User: The target is a DUF309 domain-containing protein from Bdellovibrionota.

Target sequence: MDNAKHRAYDVPMINRYTTKELPLYAHIPGETPHPKKSGGHSEGVPDPVTQEINDSNWQTHEDYLYGVDLFNLKFYWESHVWWEAVWKACPKGPERDFIQGLIKVSAAALKSRMNEADIAKDHALRAHELMAAKFVSQQSAFGVSSHWWNTIKTTHDEPLELSFE

Starting binder: MSPLQRRLRELARRYREARRSQEALARFHRELHRAARAGDQGAADVARILLALQRIGPLPDPDTLERYVEAYR

Expert: All structures and outcomes here are computed predictions, untested by experiment.

User: Round 1 changes the binder's A to G at position 26, R to K at position 37 and I to R at position 56. What happens?

Expert: Computed binding goes up, making this the running best. In helix 2, G26 only brushes target P33, where alanine rested against P33 and G39, and K37 preserves the salt bridge to target E21. Position 56 in helix 3 still just grazes target R113, but neighbouring binder R55 gains a hydrogen bond from its backbone to R113. That bond may help, though no single swap can be credited.

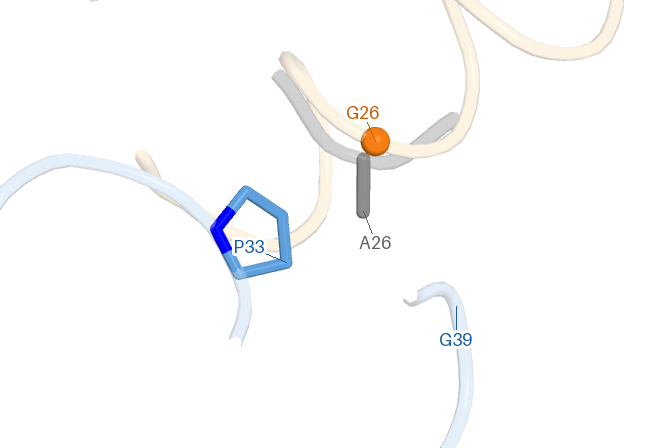
A to G at position 26, with the old side chain gray, the new residue orange and target P33 and G39 blue. Dashes in these pictures mark polar contacts in a single prediction; some don't hold up in repeat predictions, and the text doesn't count them.

User: What about Q to E at position 54 with Y to E at position 72?

Expert: The predicted effect is strongly negative, and the binder has no reliable placement. Q54 in helix 3 lay against target A26 and F75 and hydrogen-bonded to the L73 backbone, while Y72 in the binder's tail met target Y9. Glutamate lacks glutamine's hydrogen-bond donor and tyrosine's ring, so either loss could matter.

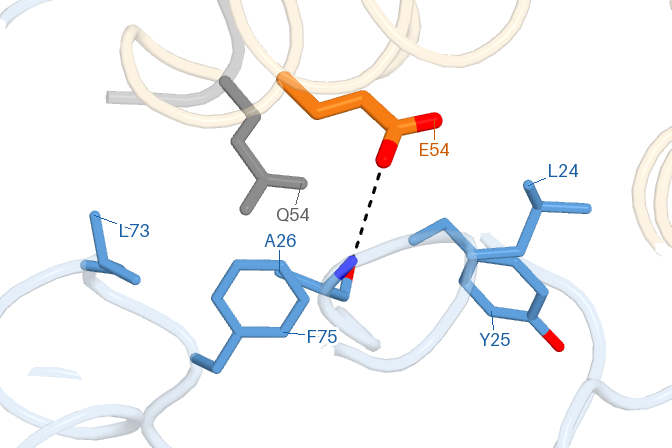
Q to E at position 54, near target A26, L73 and F75.

User: Round 3 tries Q to H at position 22 and R to D at position 73.

Expert: This design is predicted to bind much more weakly. Q22 in helix 2 hydrogen-bonded to the backbone of target G30 and lay along E31, T32 and P33, whereas the binder's terminal R73 hardly reached target R7. A rigid histidine ring may fit that target loop poorly, but the new pose is too uncertain to tell.

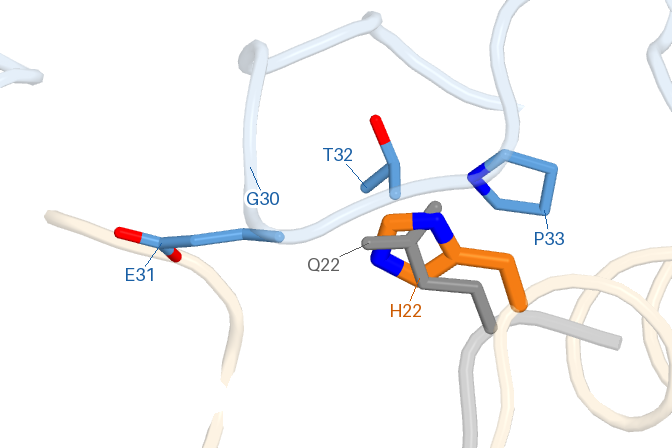
Q to H at position 22, beside target G30 to P33.

User: And H to P at position 33 with K to R at position 37?

Expert: Computed binding drops sharply, leaving no dependable pose. Binder H33 rested on target L24, and K37 paired with target E21. Arginine already made that salt bridge in the starting design, so proline, which tends to break helices, is the likelier cause.

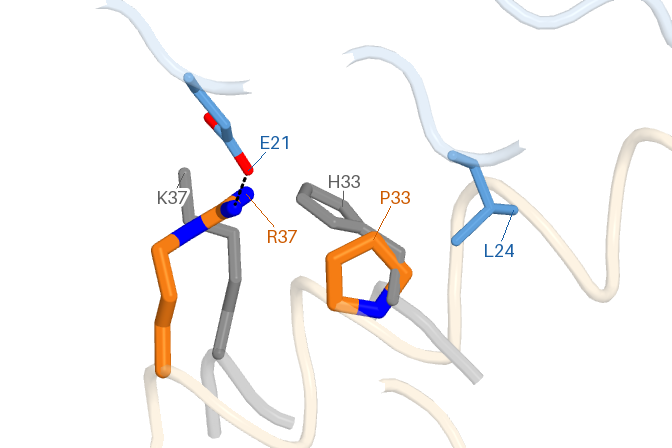
H to P at position 33 and K to R at position 37, with target E21 and L24.

User: Round 5 swaps G to P at position 26 and R to G at position 30.

Expert: The pair is predicted to impair binding severely, and its contacts are unresolved. Binder G26 only grazed target P33, as binder R30 did target L24 and G39. With so little contact to lose, the cost may come from proline and glycine destabilizing helix 2.

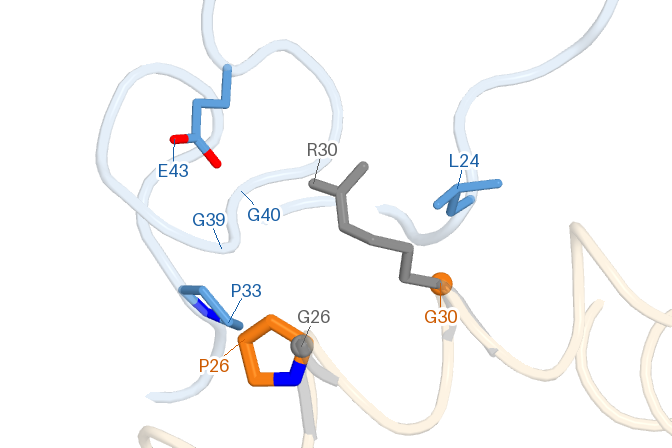
G to P at position 26 and R to G at position 30, overlaid on the earlier pose near target L24, P33 and G39.

User: How do A to V at position 52 and A to E at position 71 fare?

Expert: They are predicted to improve binding, and both join the running best. V52 in helix 3 keeps alanine's contact with target V11, offering more hydrophobic surface. In helix 4, A71 scarcely reached target A8, while the longer E71 lies against target Y9. Binder L25 also settles against target T32. Closer packing plausibly explains the gain.

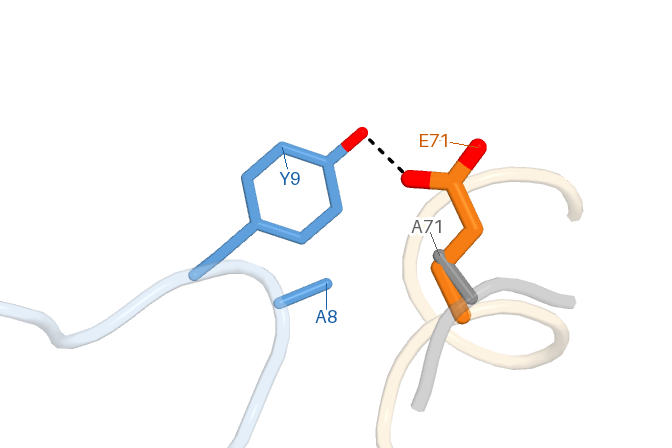
A to E at position 71, beside target A8 and Y9.

User: Round 7 pairs Q to H at position 22 with H to R at position 29.

Expert: Computed binding falls a long way, with no trustworthy placement. The swaps replace Q22, which held the target's G30 to P33 loop, and H29 in helix 2, which touched target Y25 and hydrogen-bonded to the L24 backbone. Histidine at 22 again accompanies a loss, but again alongside another swap.

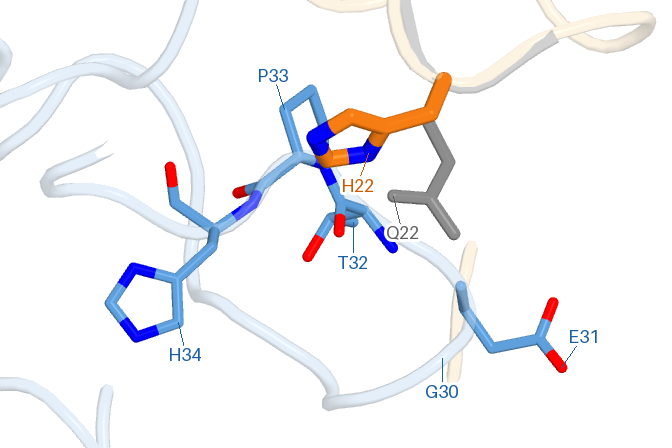
Q to H at position 22, overlaid on the earlier pose beside target G30 to H34.

User: What follows from R to L at position 30 and E to M at position 71?

Expert: Predicted binding is much weaker. Binder L30 leans on target L24 but gives up arginine's hydrogen bond to the target G40 backbone. Binder M71 just skims target A8, where glutamate met Y9, and binder Q54 stops packing against target A26. The new hydrophobic contact apparently cannot offset these losses.

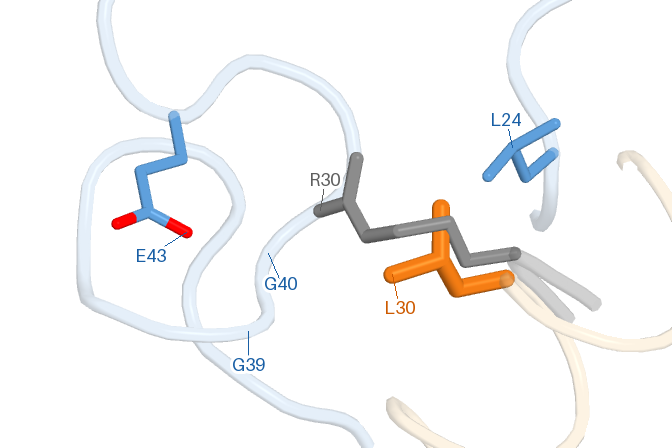
R to L at position 30, with target L24, G39, G40 and E43.

User: Round 9 combines Q to N at position 22, H to Q at position 29 and P to L at position 58.

Expert: The predicted effect is negative and large, and no clear pose emerges. Previously, binder Q22 and H29 bonded to the backbones of target G30 and L24, and P58, in the loop after helix 3, sat on target I28. Asparagine may be too short to reach G30, though any of the swaps could contribute.

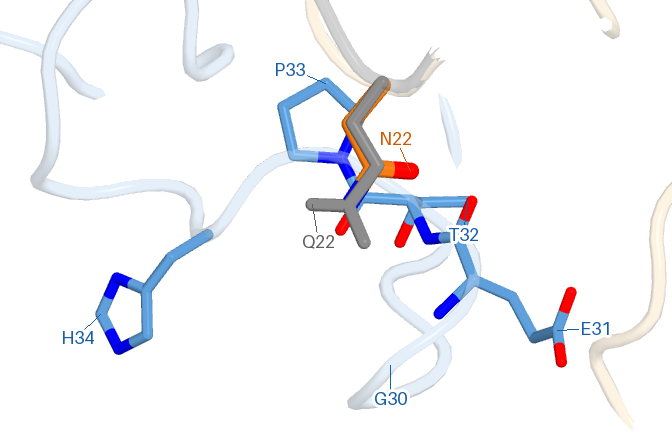
Q to N at position 22, overlaid on the earlier pose near target G30 to H34.

User: And Y to A at position 68 with E to F at position 71?

Expert: These are predicted to impair binding greatly. Both original helix 4 residues lay against target Y9. Alanine removes an aromatic ring, and adding one a turn away does not seem to compensate, although the new contacts cannot be read reliably.

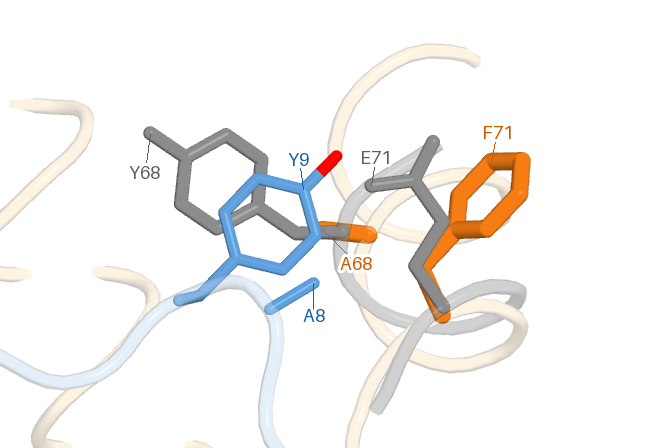
Y to A at position 68 and E to F at position 71, with target A8 and Y9.

User: Round 11 makes L to T at position 25 and Q to L at position 54.

Expert: Computed binding goes down steeply, and the pose becomes uncertain. L25 in helix 2 touched target T32, and binder Q54 hydrogen-bonded to the backbones of target A26 and L73. Leucine's side chain cannot form those bonds, while threonine is smaller and less suited to a helix than leucine, so both may hurt.

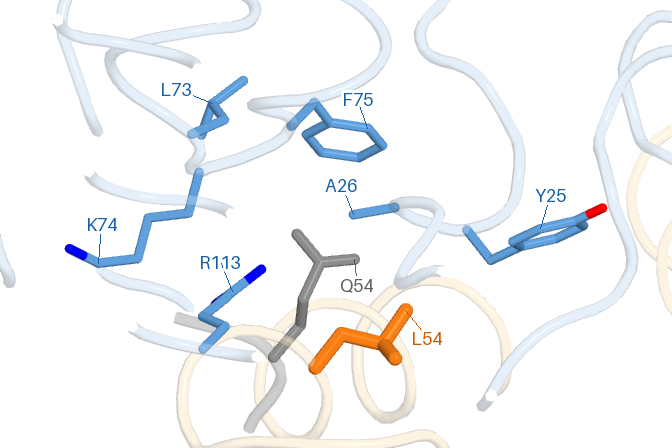
Q to L at position 54, among target A26, L73, F75 and R113.

User: What about L to K at position 51 and P to S at position 58?

Expert: The variant is predicted to bind far more weakly, in a different pose. L51 in helix 3 nestled against target L22 and F75, whereas lysine only brushes target L24, G40 and E43. Binder S58 has no lasting contact to replace proline's with target I28. A charge probably suits the target's hydrophobic L22 and F75 patch poorly.

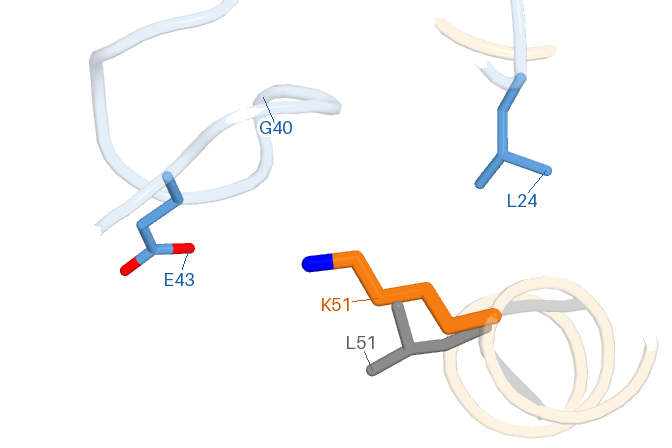
L to K at position 51, with the old binder overlaid on the new pose near target L24, G40 and E43.

User: Round 13 brings Q to E at position 54, G to D at position 57 and E to F at position 71.

Expert: Predicted binding suffers heavily, with no credible placement. Binder Q54 bonded to the target backbone, loop residue G57 grazed target R113, and binder E71 met target Y9. Losing the glutamine amide is again a possible cause, as is losing glycine's flexibility.

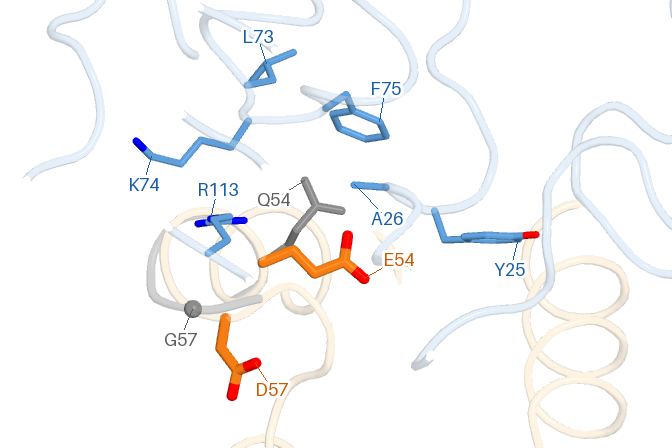
Q to E at position 54 and G to D at position 57, overlaid on the earlier pose near target A26, L73 and R113.

User: How about K to R at position 37, R to N at position 48 and R to I at position 73?

Expert: Computed binding goes down. Binder R37 retains the salt bridge to target E21. In helix 3, N48 meets target Y9 and removes a positive charge close to target R7. Binder position 73 has no stable contact either way. These contacts do not explain the decline.

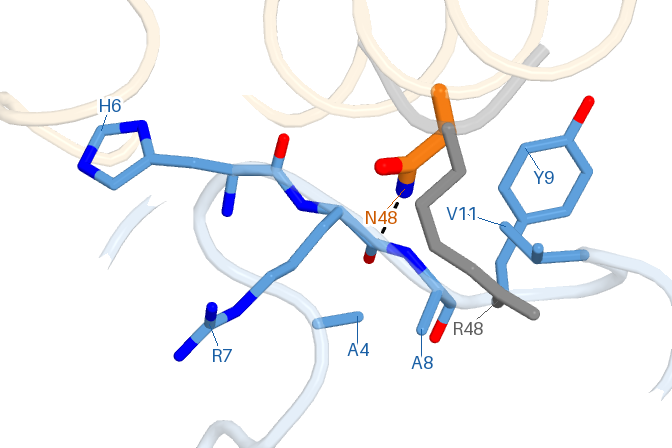
R to N at position 48, near target R7, Y9 and V11.

User: Round 15 tries P to G at position 58 and R to K at position 73.

Expert: The predicted effect is positive, so this becomes the running best. Binder G58 trades proline's packing against target I28 for a light touch on R113. Binder K73, unlike the arginine, rests against target H6, and their backbones form a hydrogen bond. Binder R55 also gains a bond to the backbone of target N72. These additions may outweigh the lost packing.

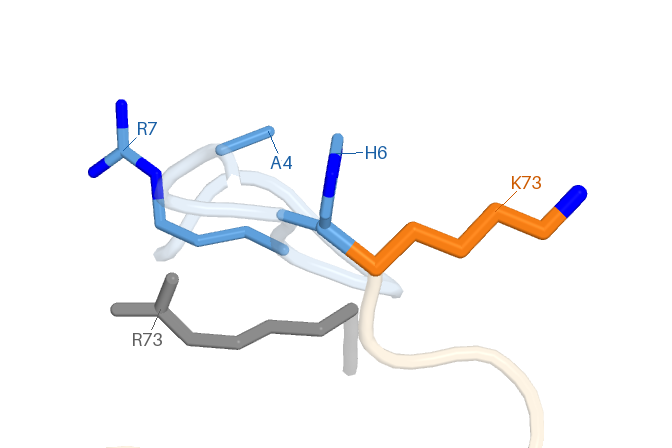
R to K at position 73, with target A4, H6 and R7.

User: And Q to E at position 54 with Y to H at position 68?

Expert: Binding is predicted to weaken sharply. Binder E54 keeps its own backbone's bond to target R113 but loses the bonds to target A26 and L73 and the packing against A26 and F75. Binder H68 loses tyrosine's faint contact with target A8 and Y9, and binder L25 leaves target T32. This suggests that glutamine's amide matters, since glutamate cannot donate to backbone carbonyls.

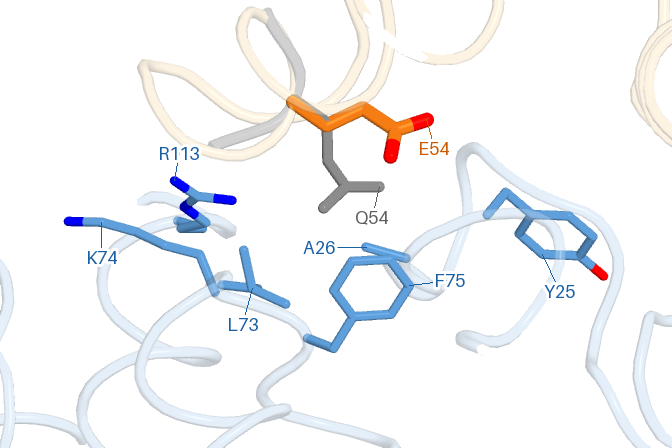
Q to E at position 54, among target A26, L73, F75 and R113.

User: Round 17 swaps R to K at position 30 and R to Q at position 48.

Expert: Computed binding is essentially unchanged, and the running best stays. Binder K30 exchanges the hydrogen bond to target G40 for contact with G39 and a salt bridge to E43, perhaps an even trade. Binder Q48 loses only a glancing contact with target V11.

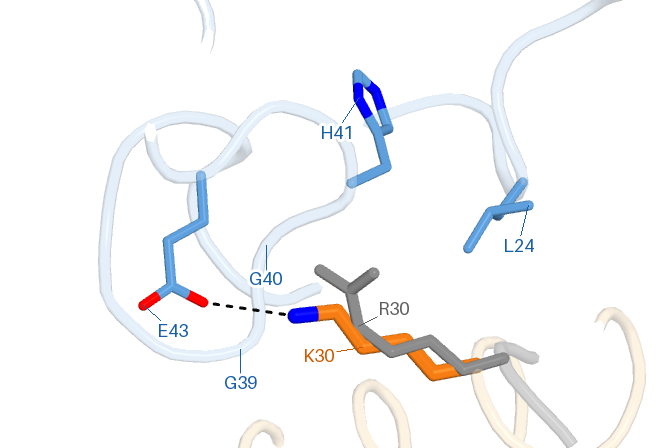
R to K at position 30, near target G39, G40 and E43.

User: What do L to R at position 25 and R to A at position 30 do?

Expert: They are predicted to impair binding badly, leaving the pose unresolved. A long charged side chain replaces the leucine against target T32, and alanine cannot make binder R30's bond to the target G40 backbone. Either could be responsible.

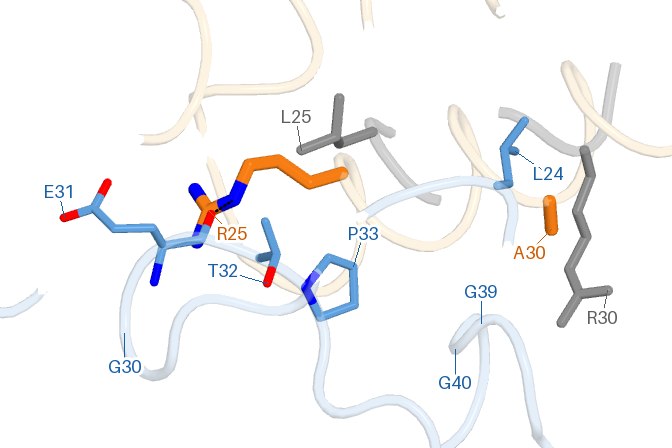
L to R at position 25 and R to A at position 30, with target T32, P33 and G40.

User: Round 19 pairs L to Y at position 50 with L to P at position 59.

Expert: This design is predicted to bind more tightly and becomes the running best. Y50 in helix 3 lightly touches target Y25 and T32, where leucine had no consistent contact. In the binder loop, P59 lies against target I28 and T32, whereas leucine met E31. The pose shifts: binder Q22 loses its bond to target G30 and its contact with E31, and binder L25 leaves target T32. Proline may steady the loop in a better fit, but its share is not isolated.

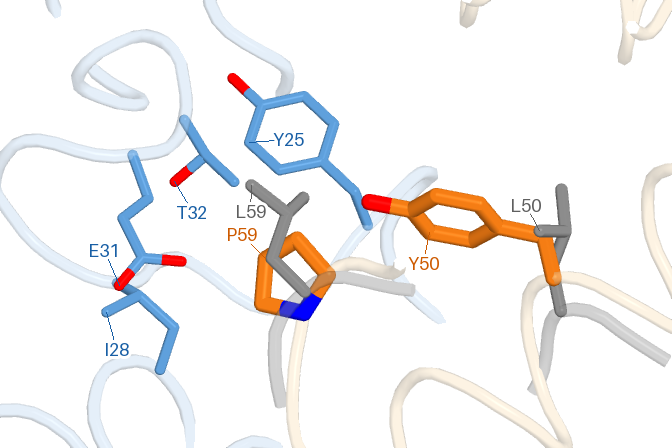
L to Y at position 50 and L to P at position 59, with target Y25, I28, E31 and T32.

User: Which design is best overall?

Expert: The one from round 19, which also carries the swaps of rounds 1, 6 and 15. It is predicted to bind far more tightly than the start, with a confidently modelled interface.

Its sequence: MSPLQRRLRELARRYREARRSQEALGRFHRELHRAAKAGDQGAADVARIYLVLQRRGGPPDPDTLERYVEEYK

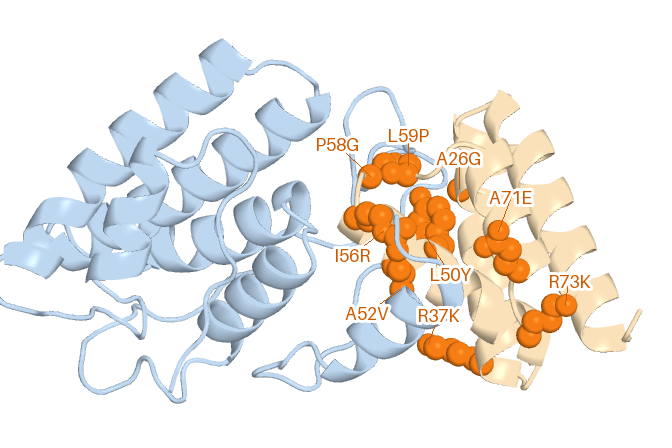
The final complex, with the target pale blue, the binder pale orange and side chains that differ from the start as orange spheres.

User: What does this target want from a binder?

Expert: In helix 3, the predictions favor hydrophobic side chains at 51, against target L22 and F75, and at 52, against target V11. They favor glutamine at 54 for bonding to the target backbone at A26. Binder R55, never swapped, pairs with target E161 and bonds to N72 and R113.

In helix 2, they favor long positive side chains at 30, near target G40 and E43, and at 37, opposite target E21. Binder Q22 and L25 cover target P33, while binder H29 and H33 cover the target's L24 and Y25 stretch. Further along, the favored design sets proline at 59 against target I28 and T32, and tyrosine at 68 against target A4.

The swaps came in groups, so individual preferences are inferences. Still, the predictions argue against glutamate or leucine at 54, a positive charge at 25 or 51, histidine or asparagine at 22, losing the charge at 30, and proline within helix 2.